Designing a minibinder for a strand edge on a Mycobacteriaceae oxidoreductase

The edge of a beta strand poses a particular chemical problem. Its backbone amides and carbonyls can hydrogen-bond to water, so a binder has to replace that water with well-aligned partners while fitting its side chains against the neighbouring surface. Here the edge belonged to an oxidoreductase from Mycobacteriaceae, and the binder was a 77-residue miniprotein. All structures and outcomes below were computational predictions, untested by experiment.

The target sequence, possibly one domain of the protein: MFVIRLSNGEEIAAADGDELTINQETGVLTVSRVDGFEETTVHYSPSAWQSVTHRRRGVGVRPSLVSTAK

The starting binder: MKKKKKRFLFVFHPSKSGSDSDAEAFAKAIVSFAKGMEKEPLEVFIDDFRAFLEANGASPPLLAAYDELERIYESKK

In silico complex, binder last:
Amino acid sequence: MFVIRLSNGEEIAAADGDELTINQETGVLTVSRVDGFEETTVHYSPSAWQSVTHRRRGVGVRPSLVSTAK
Amino acid sequence: MKKKKKRFLFVFHPSKSGSDSDAEAFAKAIVSFAKGMEKEPLEVFIDDFRAFLEANGASPPLLAAYDELERIYESKK
């Protein structure tokens, strides 16, 4: 599961089956999800999001040193 | 066989007041994405982008991107 933290403080979960891409030239985050017969693609401007974190269920707790770098 | 409906959403947050750099980056990525699309889904993409601009206001880089999207659309078969 990926957790996307938005600049407004909200968090959005993306399933492992969702396609998630960061354009390294622009900083735009793109998330695509297919729900049955609908495909939804969301583009986030560079300042719309703060971080993307991969969260594993049931993994032992480590103090996170995950970089918040874009 | 036409089974899949496509939908595009855009979330824009200006980085700092008065800066166009975020809008320019967004515009560049949007145009790049559109160039790889087939004509039918691109029509939907443009419609959704227009709705986004109308709802959120448009800076000059995003308006220029809209114009470029229409040119790309007209160039496709």
């Amino acid at each position: 599961m990926f957790v996307i933290r938005l600049s407004n403080g909200e968090e959005i979960a993306a399933a492992d089956g969702d396609e998630l891409t960061i354009n390294q030239e622009t900083g735009v985050l793109t998330v695509s999800r297919v729900d049955g017969f609908e495909e939804t693609t969301v583009h986030y401007s560079p300042s719309a999001w703060q971080s993307v974190t991969h969260r594993r269920r049931g993994v032992g707790v480590r103090p996170s040193l995950v970089s918040t770098a874009k | 066989m036409k089974k899949k409906k496509k939908r595009f959403l855009f979330v824009f947050h200006p980085s700092k007041s008065g800066s166009d750099s975020d809008a320019e980056a967004f515009a560049k990525a949007i145009v790049s994405f559109a160039k790889g699309m087939e004509k039918e889904p691109l029509e939907v993409f443009i419609d959704d982008f227009r709705a986004f601009l109308e709802a959120n206001g448009a800076s000059p880089p995003l308006l220029a991107a809209y114009d470029e999207l229409e040119r790309i659309y007209e160039s496709k078969k």

Binder K5, R7, L9 and V11 lay in a strand that formed backbone hydrogen bonds with target F37, E39, T41, H43 and S45. The following loop placed binder H13 by target S45, S47 and A48, and the binder's first helix set D22, A25, F26 and A29 against the surface running from target S47 to T26 and V28. Each trial made substitutions in the best binder so far, called the reference, and was compared with it.

In trial 1, K4R+F10M+F45S ranked far lower than the starting design. Binder K4 had rested against target F37 and E39, while F10 lay on target H43 and F45 grazed it. The variant could not be placed reliably. Removing two aromatic rings near that histidine may have disturbed both the interface and the binder's core.

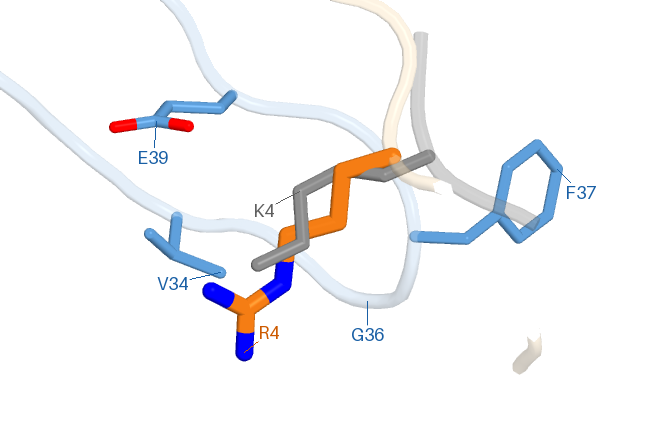
Binder K4R, with the old side chain in gray, the new one in orange, and target V34, G36, F37 and E39 in blue. Here and below, any dashes link polar atoms that lie close in one sampled model; the text goes by what most predictions agree on, which may be fewer bonds.

Trial 2, R7N+F12N+H13G, came out far behind in the prediction. Binder R7 had paired through its backbone with target E39 and T41, and F12 and H13 had both met target S45. No dependable binding mode remained. Asparagine and glycine favor strands poorly, so the pairing segment and its exit may have loosened.

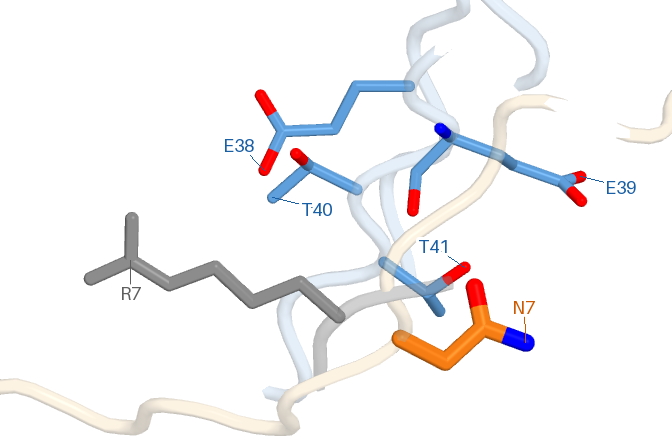
Binder R7N, overlaid on the reference pose, beside target E38, E39, T40 and T41.

Trial 3, K2S+F45M, gave a better predicted binder and became the reference. Binder position 2 had no lasting contact with either residue in place, and M45, in the second helix, only brushed target H43, as the phenylalanine had. These contacts did not explain the gain.

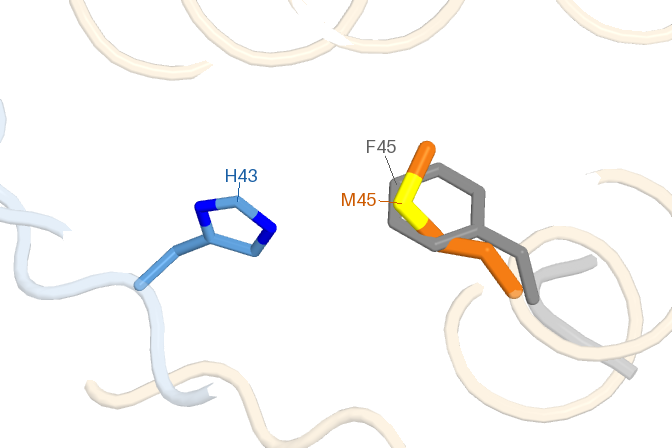
Binder F45M near target H43.

With L9F+A25P, trial 4 ranked lower. Binder F9 kept the leucine's backbone pairing and its contacts with target T40 and V42, and P25 still met target T26 and P46. Elsewhere, binder R7 lost a salt bridge to target E38 and D22 lost a hydrogen bond to target S45, while H13 traded packing for a backbone hydrogen bond at target S47. A bulkier strand residue or a proline in the helix could have shifted the fit.

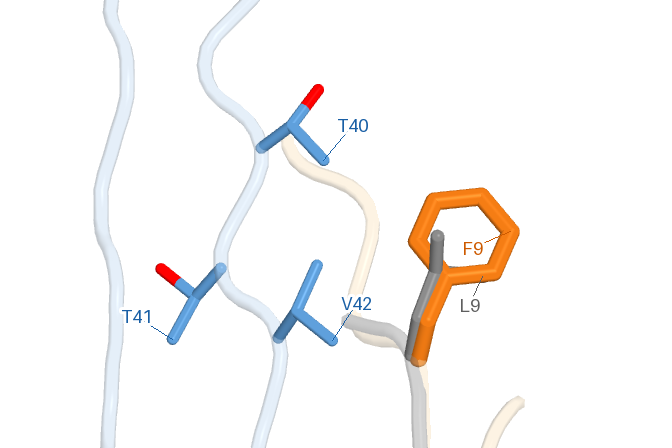
Binder L9F with target T40, T41 and V42.

In trial 5, R7K+H13S+A29Q proved far inferior by the score. The reference had binder R7 salt-bridged to target E38, H13 against target S47 and A48, and A29 against target N23, T26 and V28. The variant had no credible placement. Lysine preserved the charge, so a smaller loop residue or a crowded helix face seemed likelier causes, though neither was isolated.

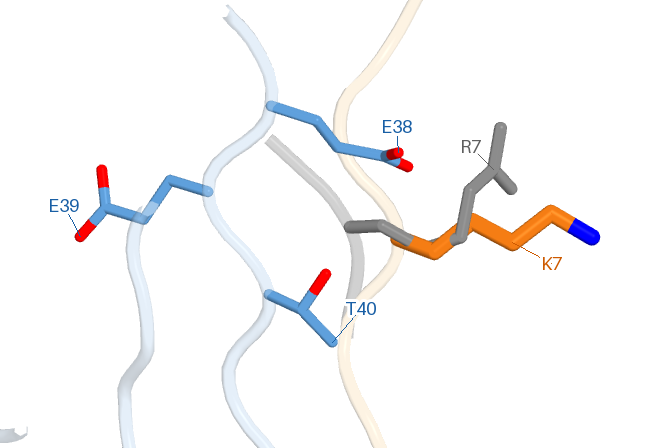
Binder R7K, superimposed on the reference pose, with target E38, E39 and T40.

Trial 6 introduced K5H+F26I+K28R, and the modelled interface deteriorated sharply. Binder K5 had paired with target F37 and E39, K28 had touched target T26, and F26 had spanned target V28, H43, Y44 and S45. The new contacts were too uncertain to read. Isoleucine branches close to the backbone and may have suited this helical site poorly.

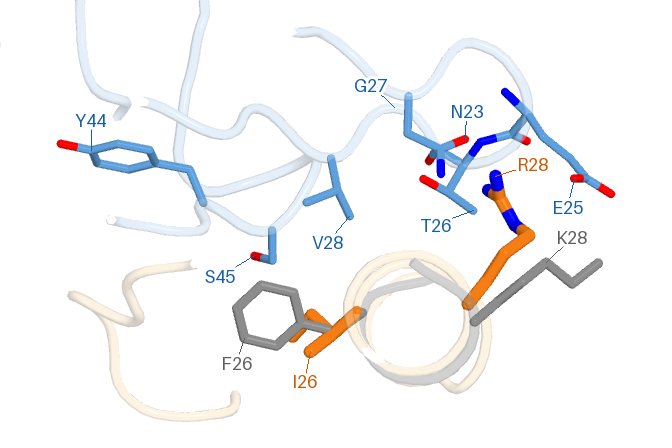
Binder F26I+K28R, laid onto the reference pose, with target residues including E25, T26, V28, Y44 and S45.

Trial 7, K4M+F8S+D22S, yielded a much poorer predicted binder. Binder K4 had leaned on target F37 and F8 had covered target T41, while D22 had hydrogen-bonded to target S45 and S47, including the S47 backbone. No convincing complex emerged. Serine probably could replace neither the ring's surface nor the carboxylate's ability to accept several hydrogen bonds.

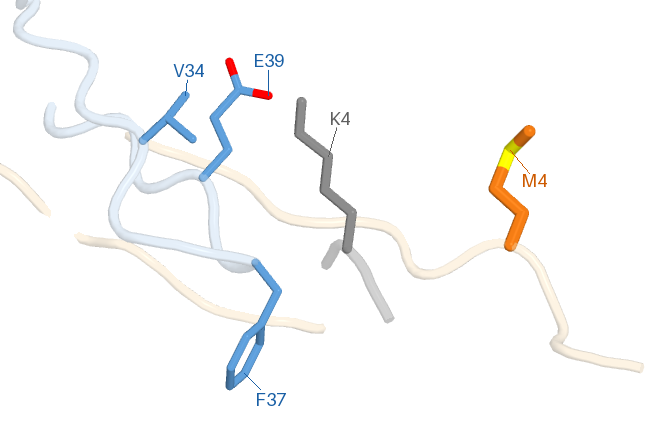
Binder K4M, overlaid on the reference pose, near target V34, F37 and E39.

In trial 8, K4H+F8Y+F26L ranked about level with the reference, which was retained. Binder H4 still met target F37, and Y8 kept a ring on target T41. Binder L26 reached target V28, H43 and S45 but no longer Y44, and D22 lost touch with target P46. In this combination, position 26 did not need to be aromatic.

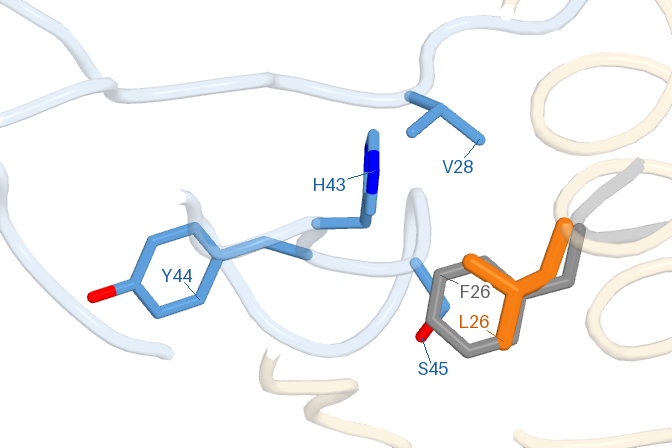
Binder F26L among target V28, H43, Y44 and S45.

Trial 9, K4E+F8G, fell far behind in the prediction. Binder K4 and F8 had contacted target F37 and T41 respectively, and the variant found no reliable position. Glycine removed the ring and probably made the strand more flexible, while glutamate may have been repelled by target E38 and E39.

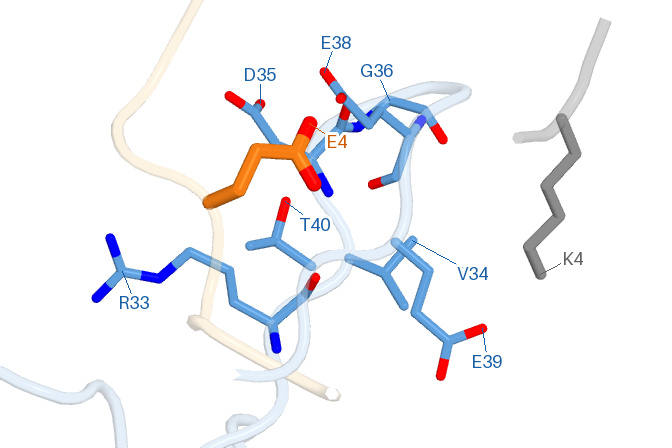
Binder K4E, placed on the reference pose, with target residues including V34, D35, E38 and E39.

With K6H+F12S+A25T, trial 10 ranked much lower. Binder K6 had formed a salt bridge with target E39, F12 had lain against target S45, and A25 had fitted beside target T26 and P46. With the variant's placement unresolved, the loss of charge, the loss of loop bulk and the branched side chain in the helix all remained possible causes.

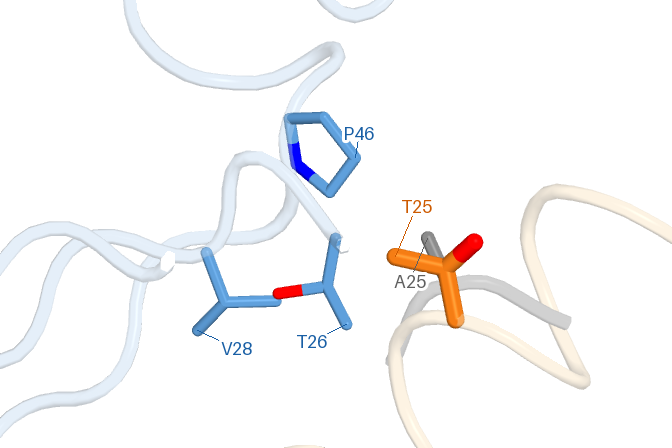
Binder A25T beside target T26, V28 and P46.

Trial 11, L9P+A29Q+M45F, was greatly inferior by the score. Binder L9 had exchanged backbone hydrogen bonds with target T41 and H43, and no trustworthy complex was found after the change. Proline lacks an amide hydrogen, so it probably broke that pairing. Glutamine may also have crowded target N23, T26 and V28, while M45F simply restored the starting residue.

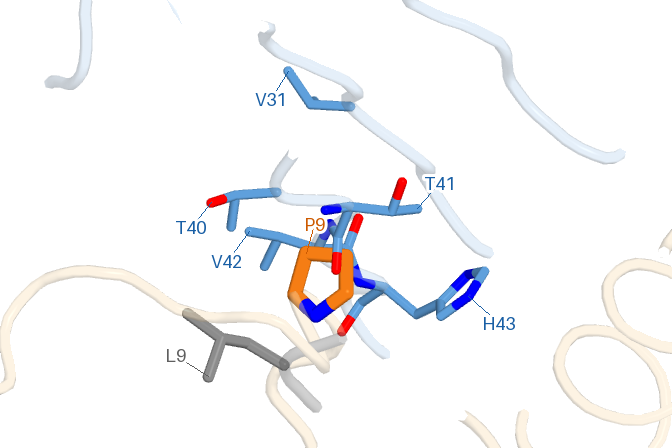
Binder L9P, superimposed on the reference pose, with target V31, T40, T41, V42 and H43.

In trial 12, F12M+H13L+S32A came out ahead in the prediction, and all three were carried forward. Binder M12 stayed against target S45. Position 13 gave up its backbone hydrogen bond to target S45 and its contact with S47, and the leucine lay against target S7, N8 and A48. Binder A32 newly grazed target N23, while D22 lost contact with target P46. Reaching a new patch with a nonpolar side chain may have outweighed the lost bond, but the credit belonged to the group.

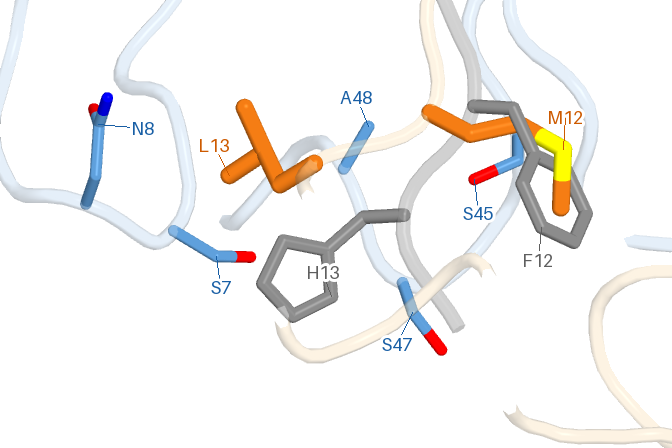
Binder F12M+H13L with target S7, N8, S45, S47 and A48.

Trial 13, K5S+A25V+A29I, ranked far below this new reference. Binder K5 had paired with target F37 and E39, A25 had touched target P46, and A29 had faced target N23, T26 and V28. The variant could not be positioned with any certainty. Two branched side chains in place of methyl groups plausibly held the helix away from the target.

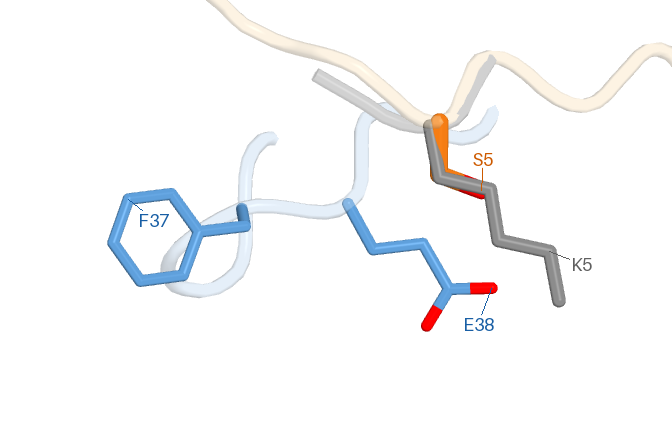
Binder K5S next to target F37 and E38.

Trial 14, K6A+F33Y, left the ranking essentially unchanged and was not adopted. Binder A6 lost the salt bridge to target E39 and only skimmed that residue, while Y33 lay on target T30 and H43 as the phenylalanine had. The salt bridge appeared dispensable, perhaps because water competes well for surface charges.

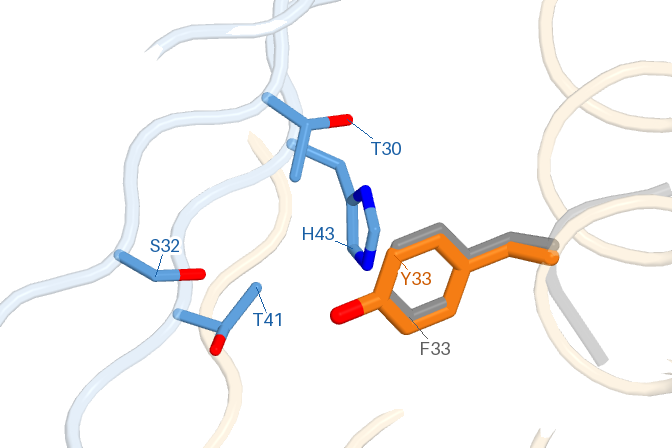
Binder F33Y with target T30, S32, T41 and H43.

In trial 15, F10L+L13A+F26M made a poorer predicted binder. Binder L10 still met target H43. Binder A13 regained the backbone hydrogen bond to target S45 and touched S47, but left S7, N8 and A48. On the helix, M26 no longer reached target V28, and K28 lost target T26. New contacts from binder R7 to target T40 and binder F33 to target T41 apparently did not make up for the lost packing.

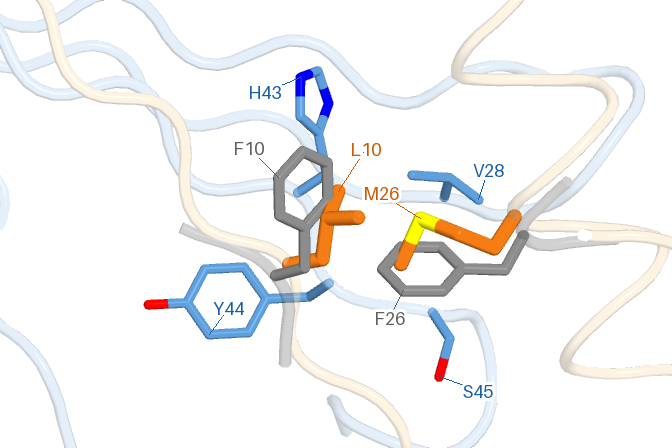
Binder F10L+F26M with target V28, H43, Y44 and S45.

With K4I+A29K+F33Y in trial 16, the modelled interface deteriorated greatly. Binder I4 touched target F37, E38 and E39, where lysine had only brushed F37. Binder K29 kept the alanine's neighbours, target N23, T26 and V28, and Y33 kept target H43 but lost T30. Since F33Y had been tolerated in trial 14, suspicion fell on a long, charged residue at the close helix contact, although K4I could not be excluded.

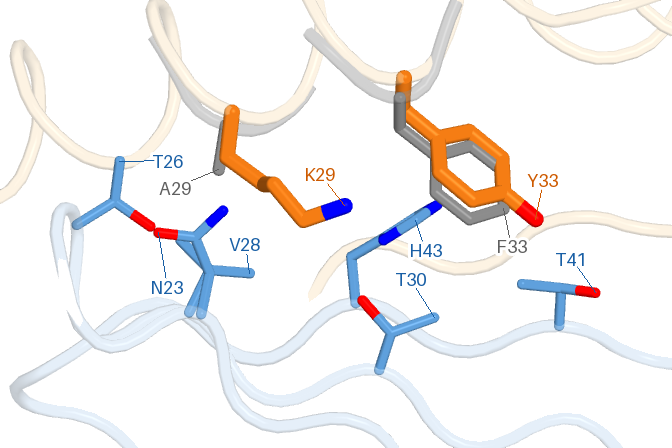
Binder A29K+F33Y with target N23, T26, V28, T30, T41 and H43.

Trial 17, D22Q+A25Y+A29N, came out behind in the prediction. Binder Q22 still hydrogen-bonded to target S45 and S47 but lost the bond to the S47 backbone. Binder Y25 met target T26 instead of P46, and N29 added a hydrogen bond to target T26. That bond seemingly did not offset the altered fit of three larger side chains.

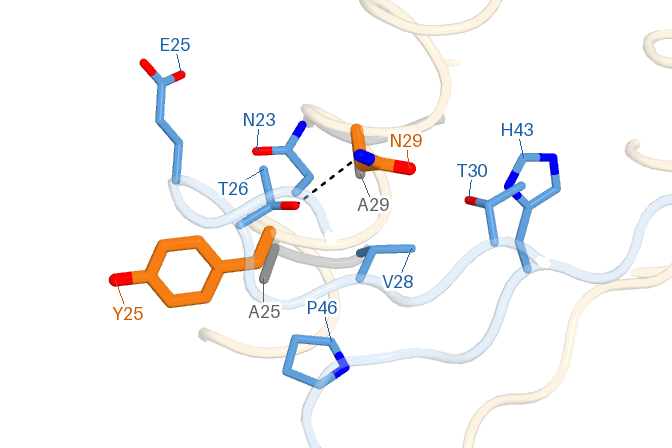
Binder A25Y+A29N with target residues including N23, T26, V28 and P46.

In trial 18, A29G+V44I+E74R ranked higher and became the reference. Binder G29 only lightly touched target N23, T26 and V28, where alanine had sat against them. Binder positions 44 and 74, in the second and third helices, had no persistent target contact before or after. Glycine may have eased a tight approach, but the other two substitutions could have acted through the binder's fold.

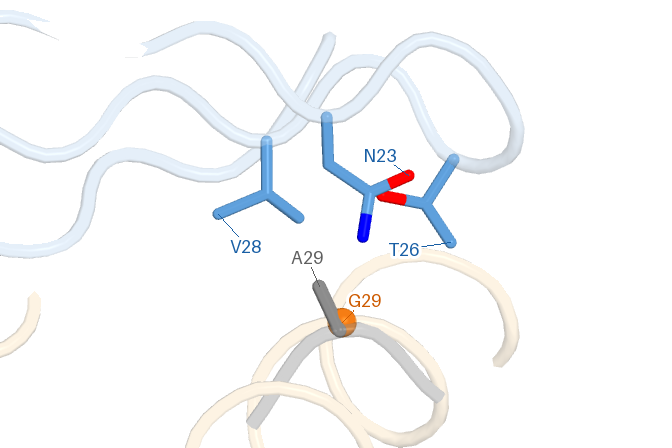
Binder A29G facing target N23, T26 and V28.

The design from trial 18 was the best overall. It carried K2S+F12M+H13L+A29G+S32A+V44I+F45M+E74R, ranked far higher than the start, and had a confidently predicted interface.

Its sequence: MSKKKKRFLFVMLPSKSGSDSDAEAFAKGIVAFAKGMEKEPLEIMIDDFRAFLEANGASPPLLAAYDELERIYRSKK

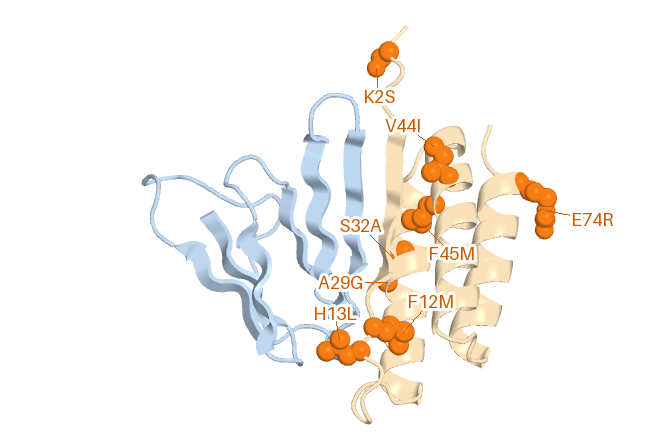
The whole final complex, with the target in pale blue, the binder in pale orange, and side chains that differ from the start as orange spheres.

The predictions favored a binder whose positions 5, 7, 9 and 11 paired through the backbone with the target edge from F37 to S45. The best designs kept an aromatic ring at binder position 8 over target T41, phenylalanine at 10 on target H43, and arginine at 7 near target E38. Beyond the strand, they favored leucine at 13 against target S7, N8 and A48. On the helix, they favored aspartate at 22 for target S45 and S47, phenylalanine at 26 reaching target V28, with leucine tolerated, and an aromatic residue at 33 over target T30 and H43.

Binder positions 25 and 29 fared best when small, with alanine at 25 and glycine or alanine at 29, and every variant that enlarged either ranked lower. Because substitutions always came in groups, these preferences remained inferences. Within that limit, the predictions argued against proline or glycine in the pairing strand, small residues at 8 or 13, negative charge near target E38 and E39, and added bulk where the helix approached target T26, V28 and P46.